The target is a GRAM domain-containing protein from Bacillota.

Target sequence: MGGAYSASLCRGGITGGCLTIQPGGLLFTTQKIQVPRDKRRIFIPFADLRGVGPSRVFGFPAVRLETGAQGWEFVIFRRAAFLRELRSCWLGREISF

Starting minibinder: SEERKQILKIMKHFLEVAKQNKHNDKVDFLEKEFEKVAKSDDEEKFQRFLEVMSEFMDELDEEDEE

Structure prediction before any mutation:
């Protein structure tokens, strides 16, 4: 059970919303009516994650998520806490195998 | 420019979030500065404010580490 973190999706533009750590992956949501439907809810399964690390977007603290299909970047509030919790959830699942 | 618009969106969202969390006593100052910068065409002032905002986000991140 993971926390929710305020974030801005950086893909073709900037979309503010919330990035939530769920048991099976990461869920990005936004309540902005003006946002195209494909950016309102984005789920990134842990099974698809190849890499997670800190990055910068225009100098702001961000996280970069690598999947087989594409990379994702989010400017994120409380980045260190997010990365710490994500690593615990992601790696802990694979280890408890 | 398009980059300037994107940067202002990030700043606005961050300031809204910081204000809602009520643990950021510096937010009022930054909101006032944001309003001035958003209306100005002074590029040097914009770049300096961008550094201030980036450092503030880093400072809040460091506080969470403690």
């Amino acid at each position: 059970m993971g926390g929710a973190y305020s974030a801005s999706l950086c893909r073709g533009g900037i979309t503010g919303g919330c990035l939530t750590i769920q048991p099976g992956g990461l869920l990005f949501t936004t309540q902005k009516i003006q946002v195209p439907r494909d950016k309102r809810r984005i789920f990134i399964p842990f099974a698809d994650l190849r890499g997670v690390g800190p990055s910068r977007v225009f100098g702001f603290p961000a996280v970069r998520l690598e999947t087989g299909a594409q990379g994702w970047e989010f400017v994120i509030f409380r980045r260190a806490a997010f990365l710490r919790e994500l690593r615990s959830c992601w790696l802990g699942r694979e280890i408890s195998f | 420019s398009e980059e300037r618009k994107q940067i202002l969106k990030i700043m606005k969202h961050f300031l809204e979030v910081a204000k809602q969390n009520k643990h950021n006593d510096k937010v009022d100052f930054l909101e006032k500065e944001f309003e001035k910068v958003a209306k100005s065409d002074d590029e040097e002032k914009f770049q300096r404010f961008l550094e201030v905002m980036s450092e503030f986000m880093d400072e809040l991140d460091e506080e969470d580490e403690e």

Every structure here is computed, and every gain, loss or tie is a prediction rather than a measurement.

## Mutant 1: Positions 7 and 58

Changing the binder's I to L at position 7 and D to P at position 58 ranks far lower than the start. Originally, I7 rests against target F58 and F60, and binder D58 forms a salt bridge with target R56. The mutant cannot be placed reliably on the target. Proline removes the charge and may distort helix 3, though neither change is tested alone.

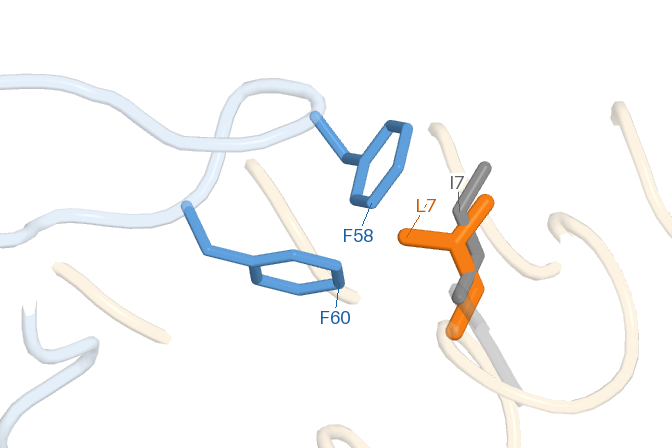
I to L at position 7 beside target F58 and F60, with the old side chain gray, the new one orange and target residues blue. Throughout, dashed lines are the polar contacts of just the one model drawn; only those that persist from model to model count as bonds in the text.

## Mutant 2: Position 17

With V to E at position 17, the ranking holds steady. Both side chains lie against target S6 and F77. Nearby, binder H13 gains hydrogen bonds to target S6 and the backbone of target A7 and G17, but they bring no clear benefit. The start remains the running best.

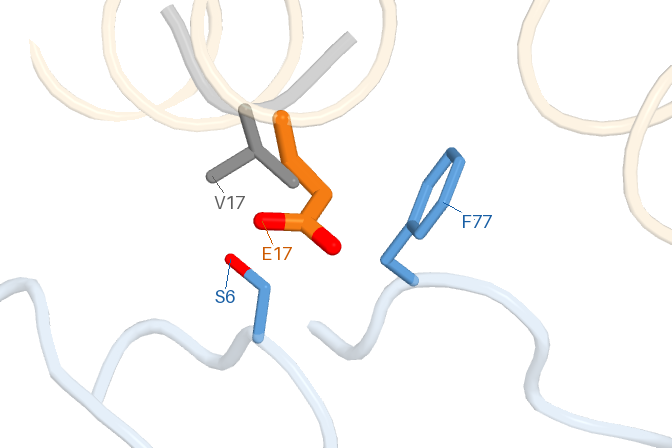
V to E at position 17, with target S6 and F77.

## Mutant 3: Position 21

N to Y at position 21 leaves predicted affinity about the same. The asparagine, in helix 1, only grazes target F77, while the larger tyrosine reaches both F77 and R78. The change is set aside.

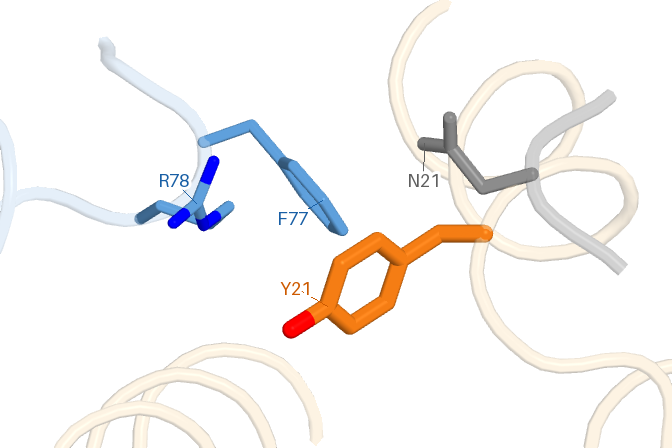
N to Y at position 21, with target F77 and R78.

## Mutant 4: Positions 9 and 61

Combining K to M at position 9 with D to K at position 61 ranks worse. Methionine keeps the old contact with target I14. Binder D61, however, hydrogen bonds to the backbone of target R79 and A80, and lysine replaces that with a positive charge near R79. Repulsion is the likelier cause.

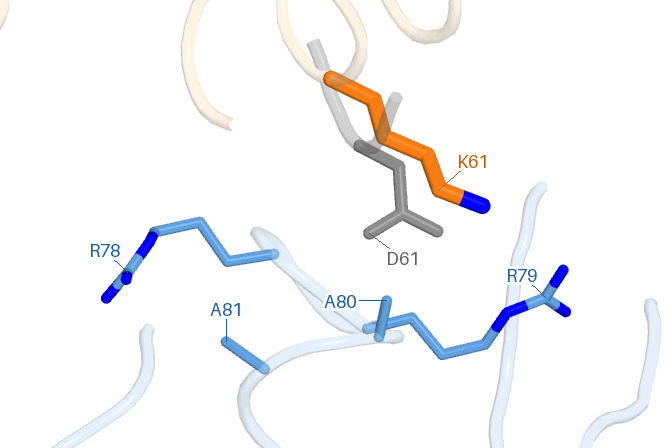
D to K at position 61, with target R78, R79, A80 and A81.

## Mutant 5: Positions 21 and 54

N to Y at position 21 plus S to I at position 54 is predicted to bind more tightly, and becomes the running best. Y21 again meets target F77 and R78. In helix 3, the small serine hardly reaches the target's F58 to F60 stretch, whereas isoleucine settles against G59 and F60. Since Y21 alone makes little difference, this hydrophobic packing probably supplies the gain, perhaps with the tyrosine's help.

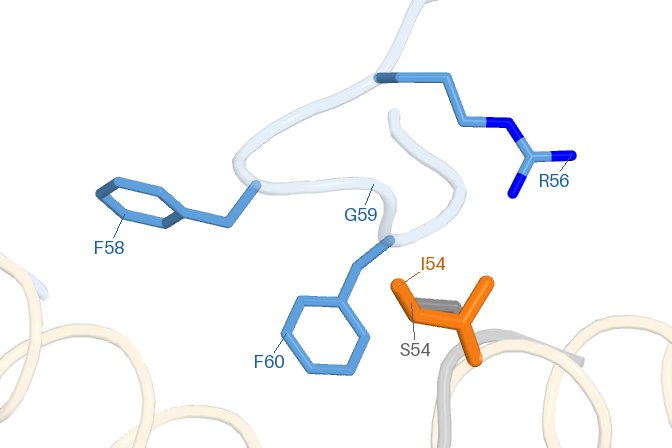
S to I at position 54, with target R56, F58, G59 and F60.

## Mutant 6: Position 65

E to L at position 65 ranks level with the running best and is not kept. Either side chain touches target A80, so this spot near the binder's end seems indifferent to the charge.

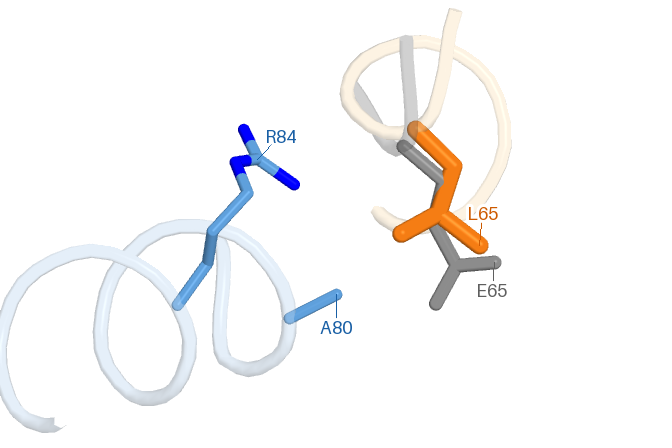
E to L at position 65, with target A80 and R84.

## Mutant 7: Positions 7, 21 and 54

Predicted affinity decreases sharply with I to F at position 7, Y to E at position 21 and I to P at position 54. F7 still meets target F58 and F60, but E21 loses target R78, and P54 trades target F60 for R56. Binder L50 and L60 also leave target F60 and F77, respectively. Proline may disrupt helix 3, although the blame could be shared.

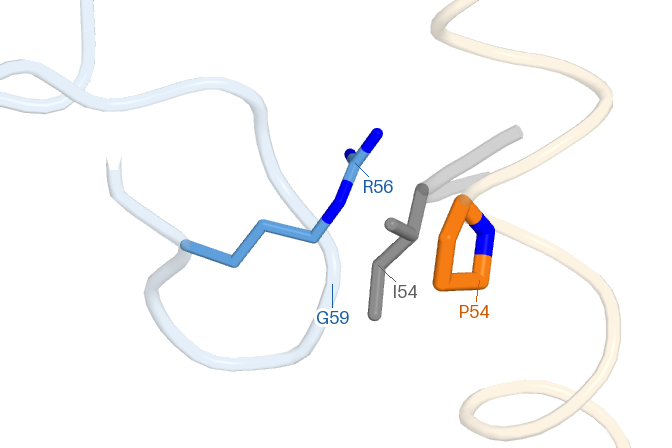
I to P at position 54, with target R56 and G59 and the old binder overlaid on the new pose.

## Mutant 8: Position 17

V to E at position 17, now alongside Y21 and I54, again ranks about the same. The contacts with target S6 and F77 persist, and binder H13 gains the same hydrogen bonds as before. The running best stands.

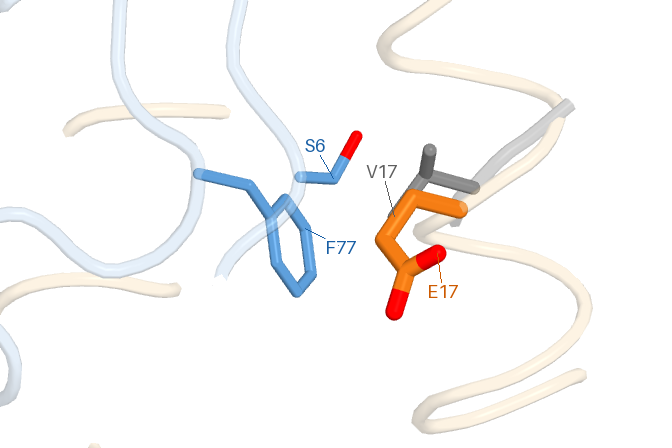
V to E at position 17, beside target S6 and F77.

## Mutant 9: Positions 2, 17 and 50

E to R at position 2, V to E at position 17 and L to Q at position 50 together rank higher, and all are carried forward. R2 reaches the backbone of target G12, where glutamate had no lasting contact. Q50 keeps leucine's contact with target F60 and adds a hydrogen bond to the backbone of target F58. E17 behaves as before and is neutral alone, so the bonds from R2 and Q50 are plausible contributors, though neither is isolated.

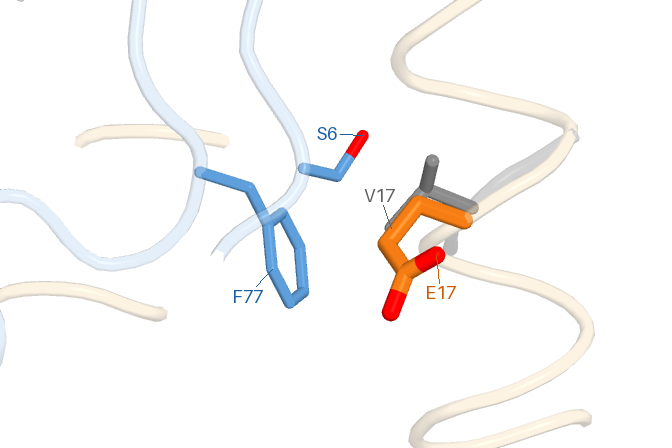
V to E at position 17, near target S6 and F77.

## Mutant 10: Position 13

H to M at position 13 increases predicted affinity, giving a new running best. Histidine's hydrogen bonds to target S6, A7 and G17 disappear, and methionine nestles against target A7 and V75. Binder F14 gains target F60, P61 and I76, while binder I7 and M57 lose target F60. A flexible, nonpolar side chain seems to help its aromatic neighbor sit better on this hydrophobic patch.

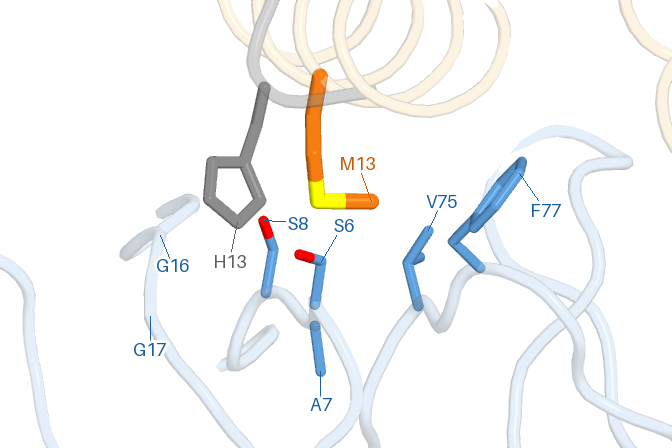
H to M at position 13, with target S6, A7, S8, G16, G17, V75 and F77.

## Mutant 11: Positions 24 and 29

N to H at position 24 and F to E at position 29 leave the ranking essentially unchanged, and are not kept. These positions, in a binder loop and helix 2, make no persistent target contact before or after.

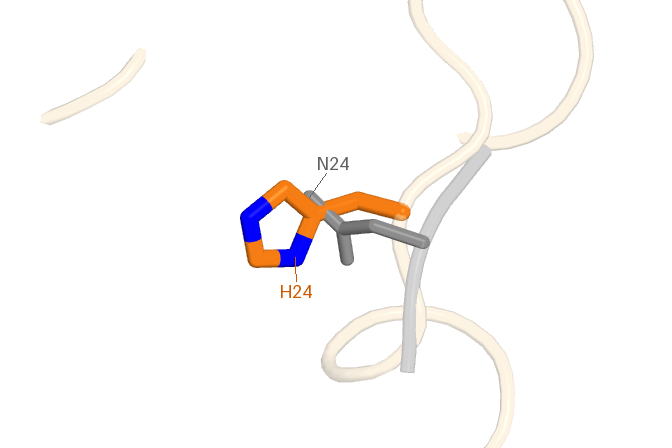
N to H at position 24, with no target residue close enough to draw.

## Mutant 12: Positions 3 and 57

The mutant with E to M at position 3 and M to R at position 57 is predicted to bind much more weakly. M3 still touches target F58. R57 keeps methionine's contacts with target P61 and F77 and even hydrogen bonds to the backbone of target I76. But binder F14 loses target F60 and P61, and binder M13 loses target V75. A charge in this greasy area may unsettle the surrounding packing.

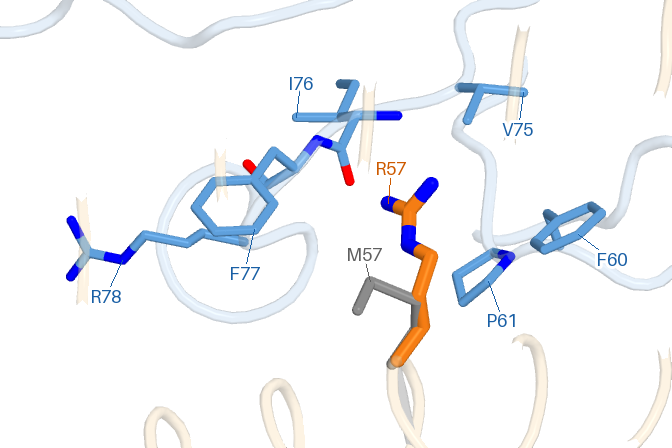
M to R at position 57, with target F60, P61, V75, I76, F77 and R78.

## Mutant 13: Positions 6, 43 and 65

Q to A at position 6, E to P at position 43 and E to L at position 65 tie with the running best, which stays. Binder A6 retains glutamine's contacts with target I14 and F58, position 43 remains off the interface, and L65 still touches target A80.

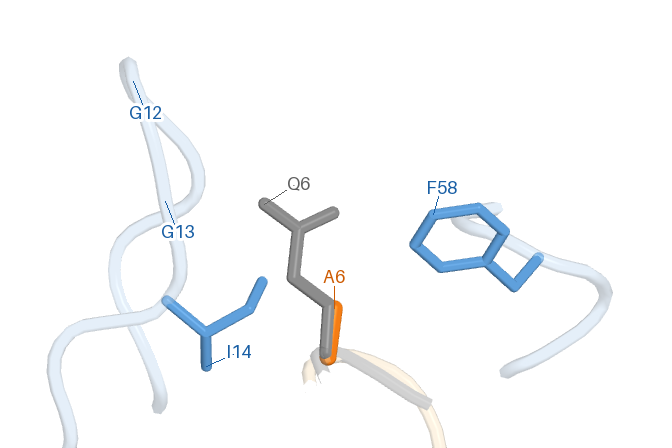
Q to A at position 6, with target G12, G13, I14 and F58.

## Mutant 14: Positions 3 and 10

E to D at position 3 with I to R at position 10 ranks far worse. D3 stays on target F58. Binder I10 sits among target I14, F60 and V75, and arginine keeps only the latter pair. Binder Q6, K9 and M13 lose contacts too, suggesting that a long, charged side chain fits this nonpolar site poorly.

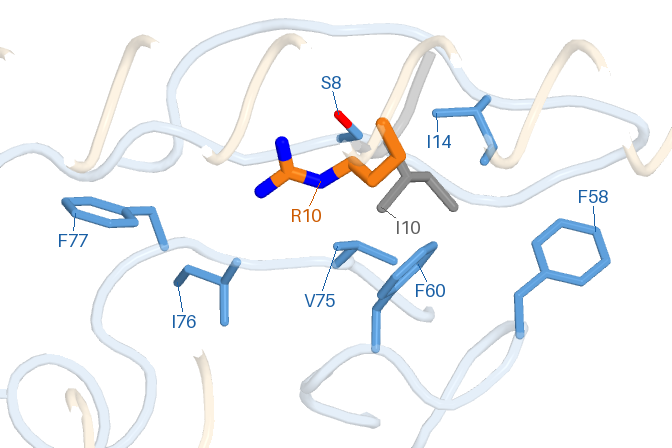
I to R at position 10, with target S8, I14, F58, F60, V75, I76 and F77.

## Mutant 15: Positions 14 and 17

After F to W at position 14 and E to K at position 17, predicted affinity decreases steeply. Binder F14 touches target F60, P61, V75, I76 and F77, but tryptophan retains only F77, perhaps because it is too bulky. K17 also lacks the hydrogen bond that E17 now makes to target S6.

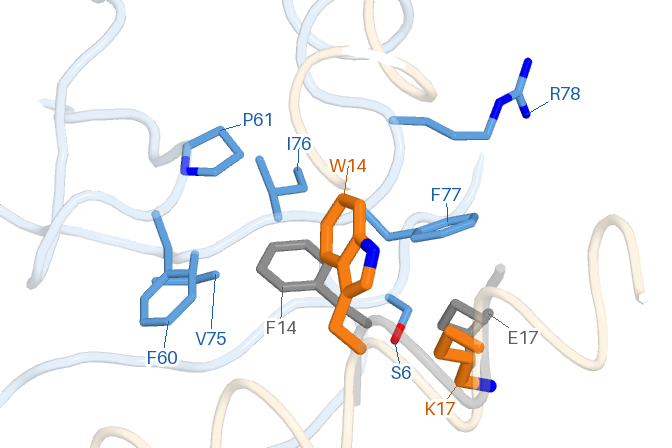
F to W at position 14 and E to K at position 17, with target S6, F60, P61, V75, I76, F77 and R78.

## Mutant 16: Position 65

E to L at position 65 makes no real difference to the ranking and is dropped. This time leucine loses the contact with target A80, which apparently matters little.

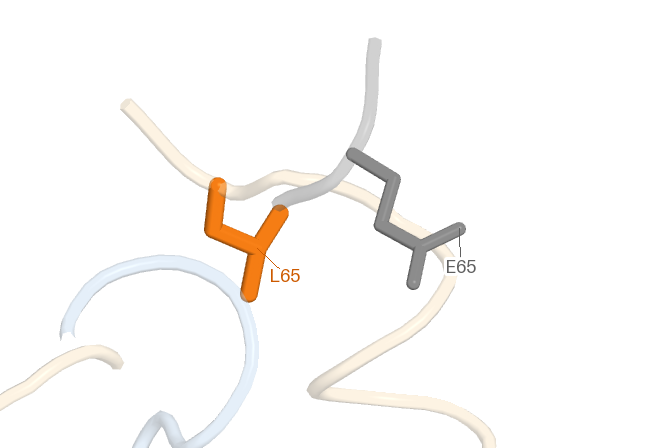
E to L at position 65, with the old binder overlaid on the new pose and no target residue near enough to show.

## Mutant 17: Positions 3, 11 and 54

E to A at position 3, M to W at position 11 and I to A at position 54 rank much lower. A3 no longer reaches target F58, and A54 loses target F60 and only brushes G59. W11 keeps methionine's contact with target F60. Lost packing from the shorter side chains could explain the drop, as could crowding by tryptophan.

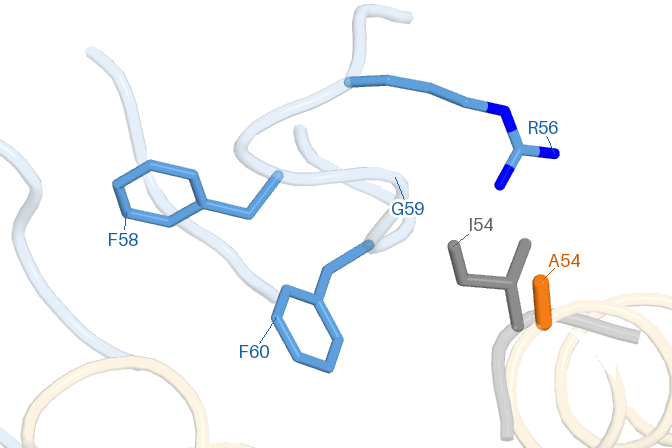
I to A at position 54, with target R56, F58, G59 and F60.

## Mutant 18: Positions 14 and 50

F to K at position 14 and Q to M at position 50 give a mutant predicted to bind far more weakly. Of the ring's partners, lysine keeps only target V75, and a hydrogen bond to that backbone seems poor compensation. M50 lies against target F58 and F60 but loses glutamine's hydrogen bond.

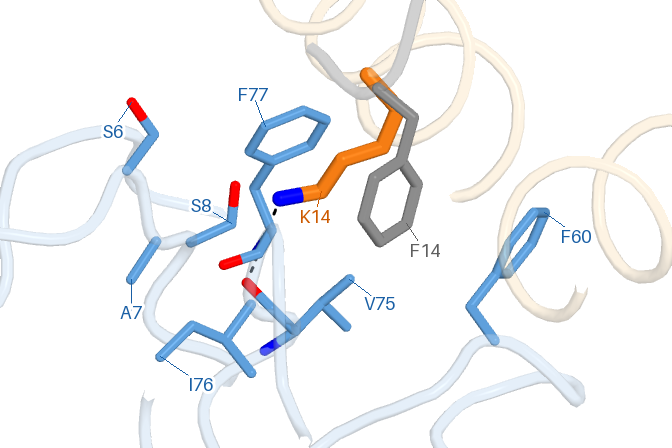
F to K at position 14, with target S6, A7, S8, F60, V75, I76 and F77.

## Mutant 19: Positions 14 and 50

F to P at position 14, paired with Q to M at position 50, ranks far worse than the running best. Proline touches only target F77 and may bend helix 1, while M50 meets target F60 without the hydrogen bond. Every replacement of binder F14 sheds packing, though each comes with another change.

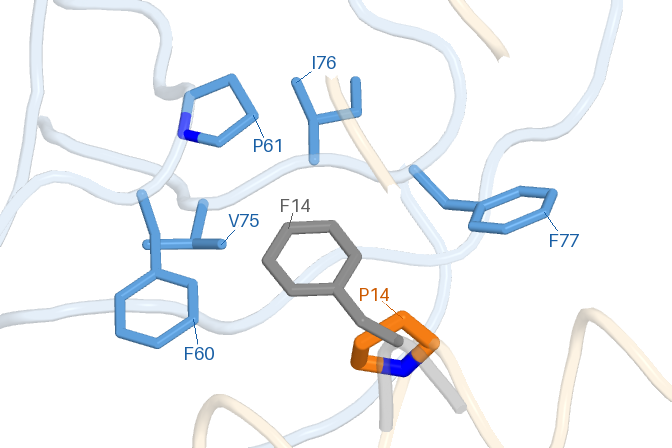
F to P at position 14, with target F60, P61, V75, I76 and F77.

## What this target wants

The best design overall is mutant 10, which ranks far higher than the start. It carries R2, M13, E17, Y21, Q50 and I54.

Final sequence: SRERKQILKIMKMFLEEAKQYKHNDKVDFLEKEFEKVAKSDDEEKFQRFQEVMIEFMDELDEEDEE

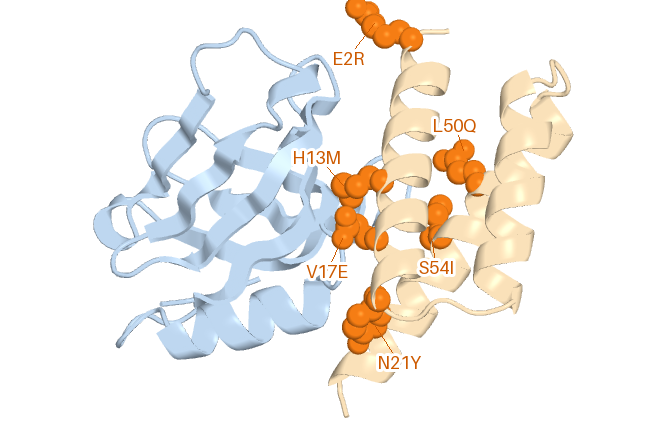
The final complex, with the target pale blue, the binder pale orange and side chains that differ from the start as orange spheres.

The predictions favor nonpolar side chains on binder helices 1 and 3, covering the target patch of I14, F58, F60, P61, V75 and F77. On the binder, that means phenylalanine at 14, isoleucine at 10 and 54, and methionine at 13 and 57. Only M13 is shown to help by a single change.

Around that patch, the models favor polar partners: binder Q50 for the backbone of target F58, and binder D58, D61 and D64 for target R56, R79 and R78, respectively. Binder E17 and Y21 fit but add little alone, and R2's hydrogen bond does not persist in the final model. Binder positions 6, 24, 29, 43 and 65 tolerate the changes tried.

Judging from mutants with several changes, the predictions argue against positive charge at binder positions 10, 14, 57 and 61, tryptophan at 14, alanine at 54, and proline within the helical stretches that meet the target.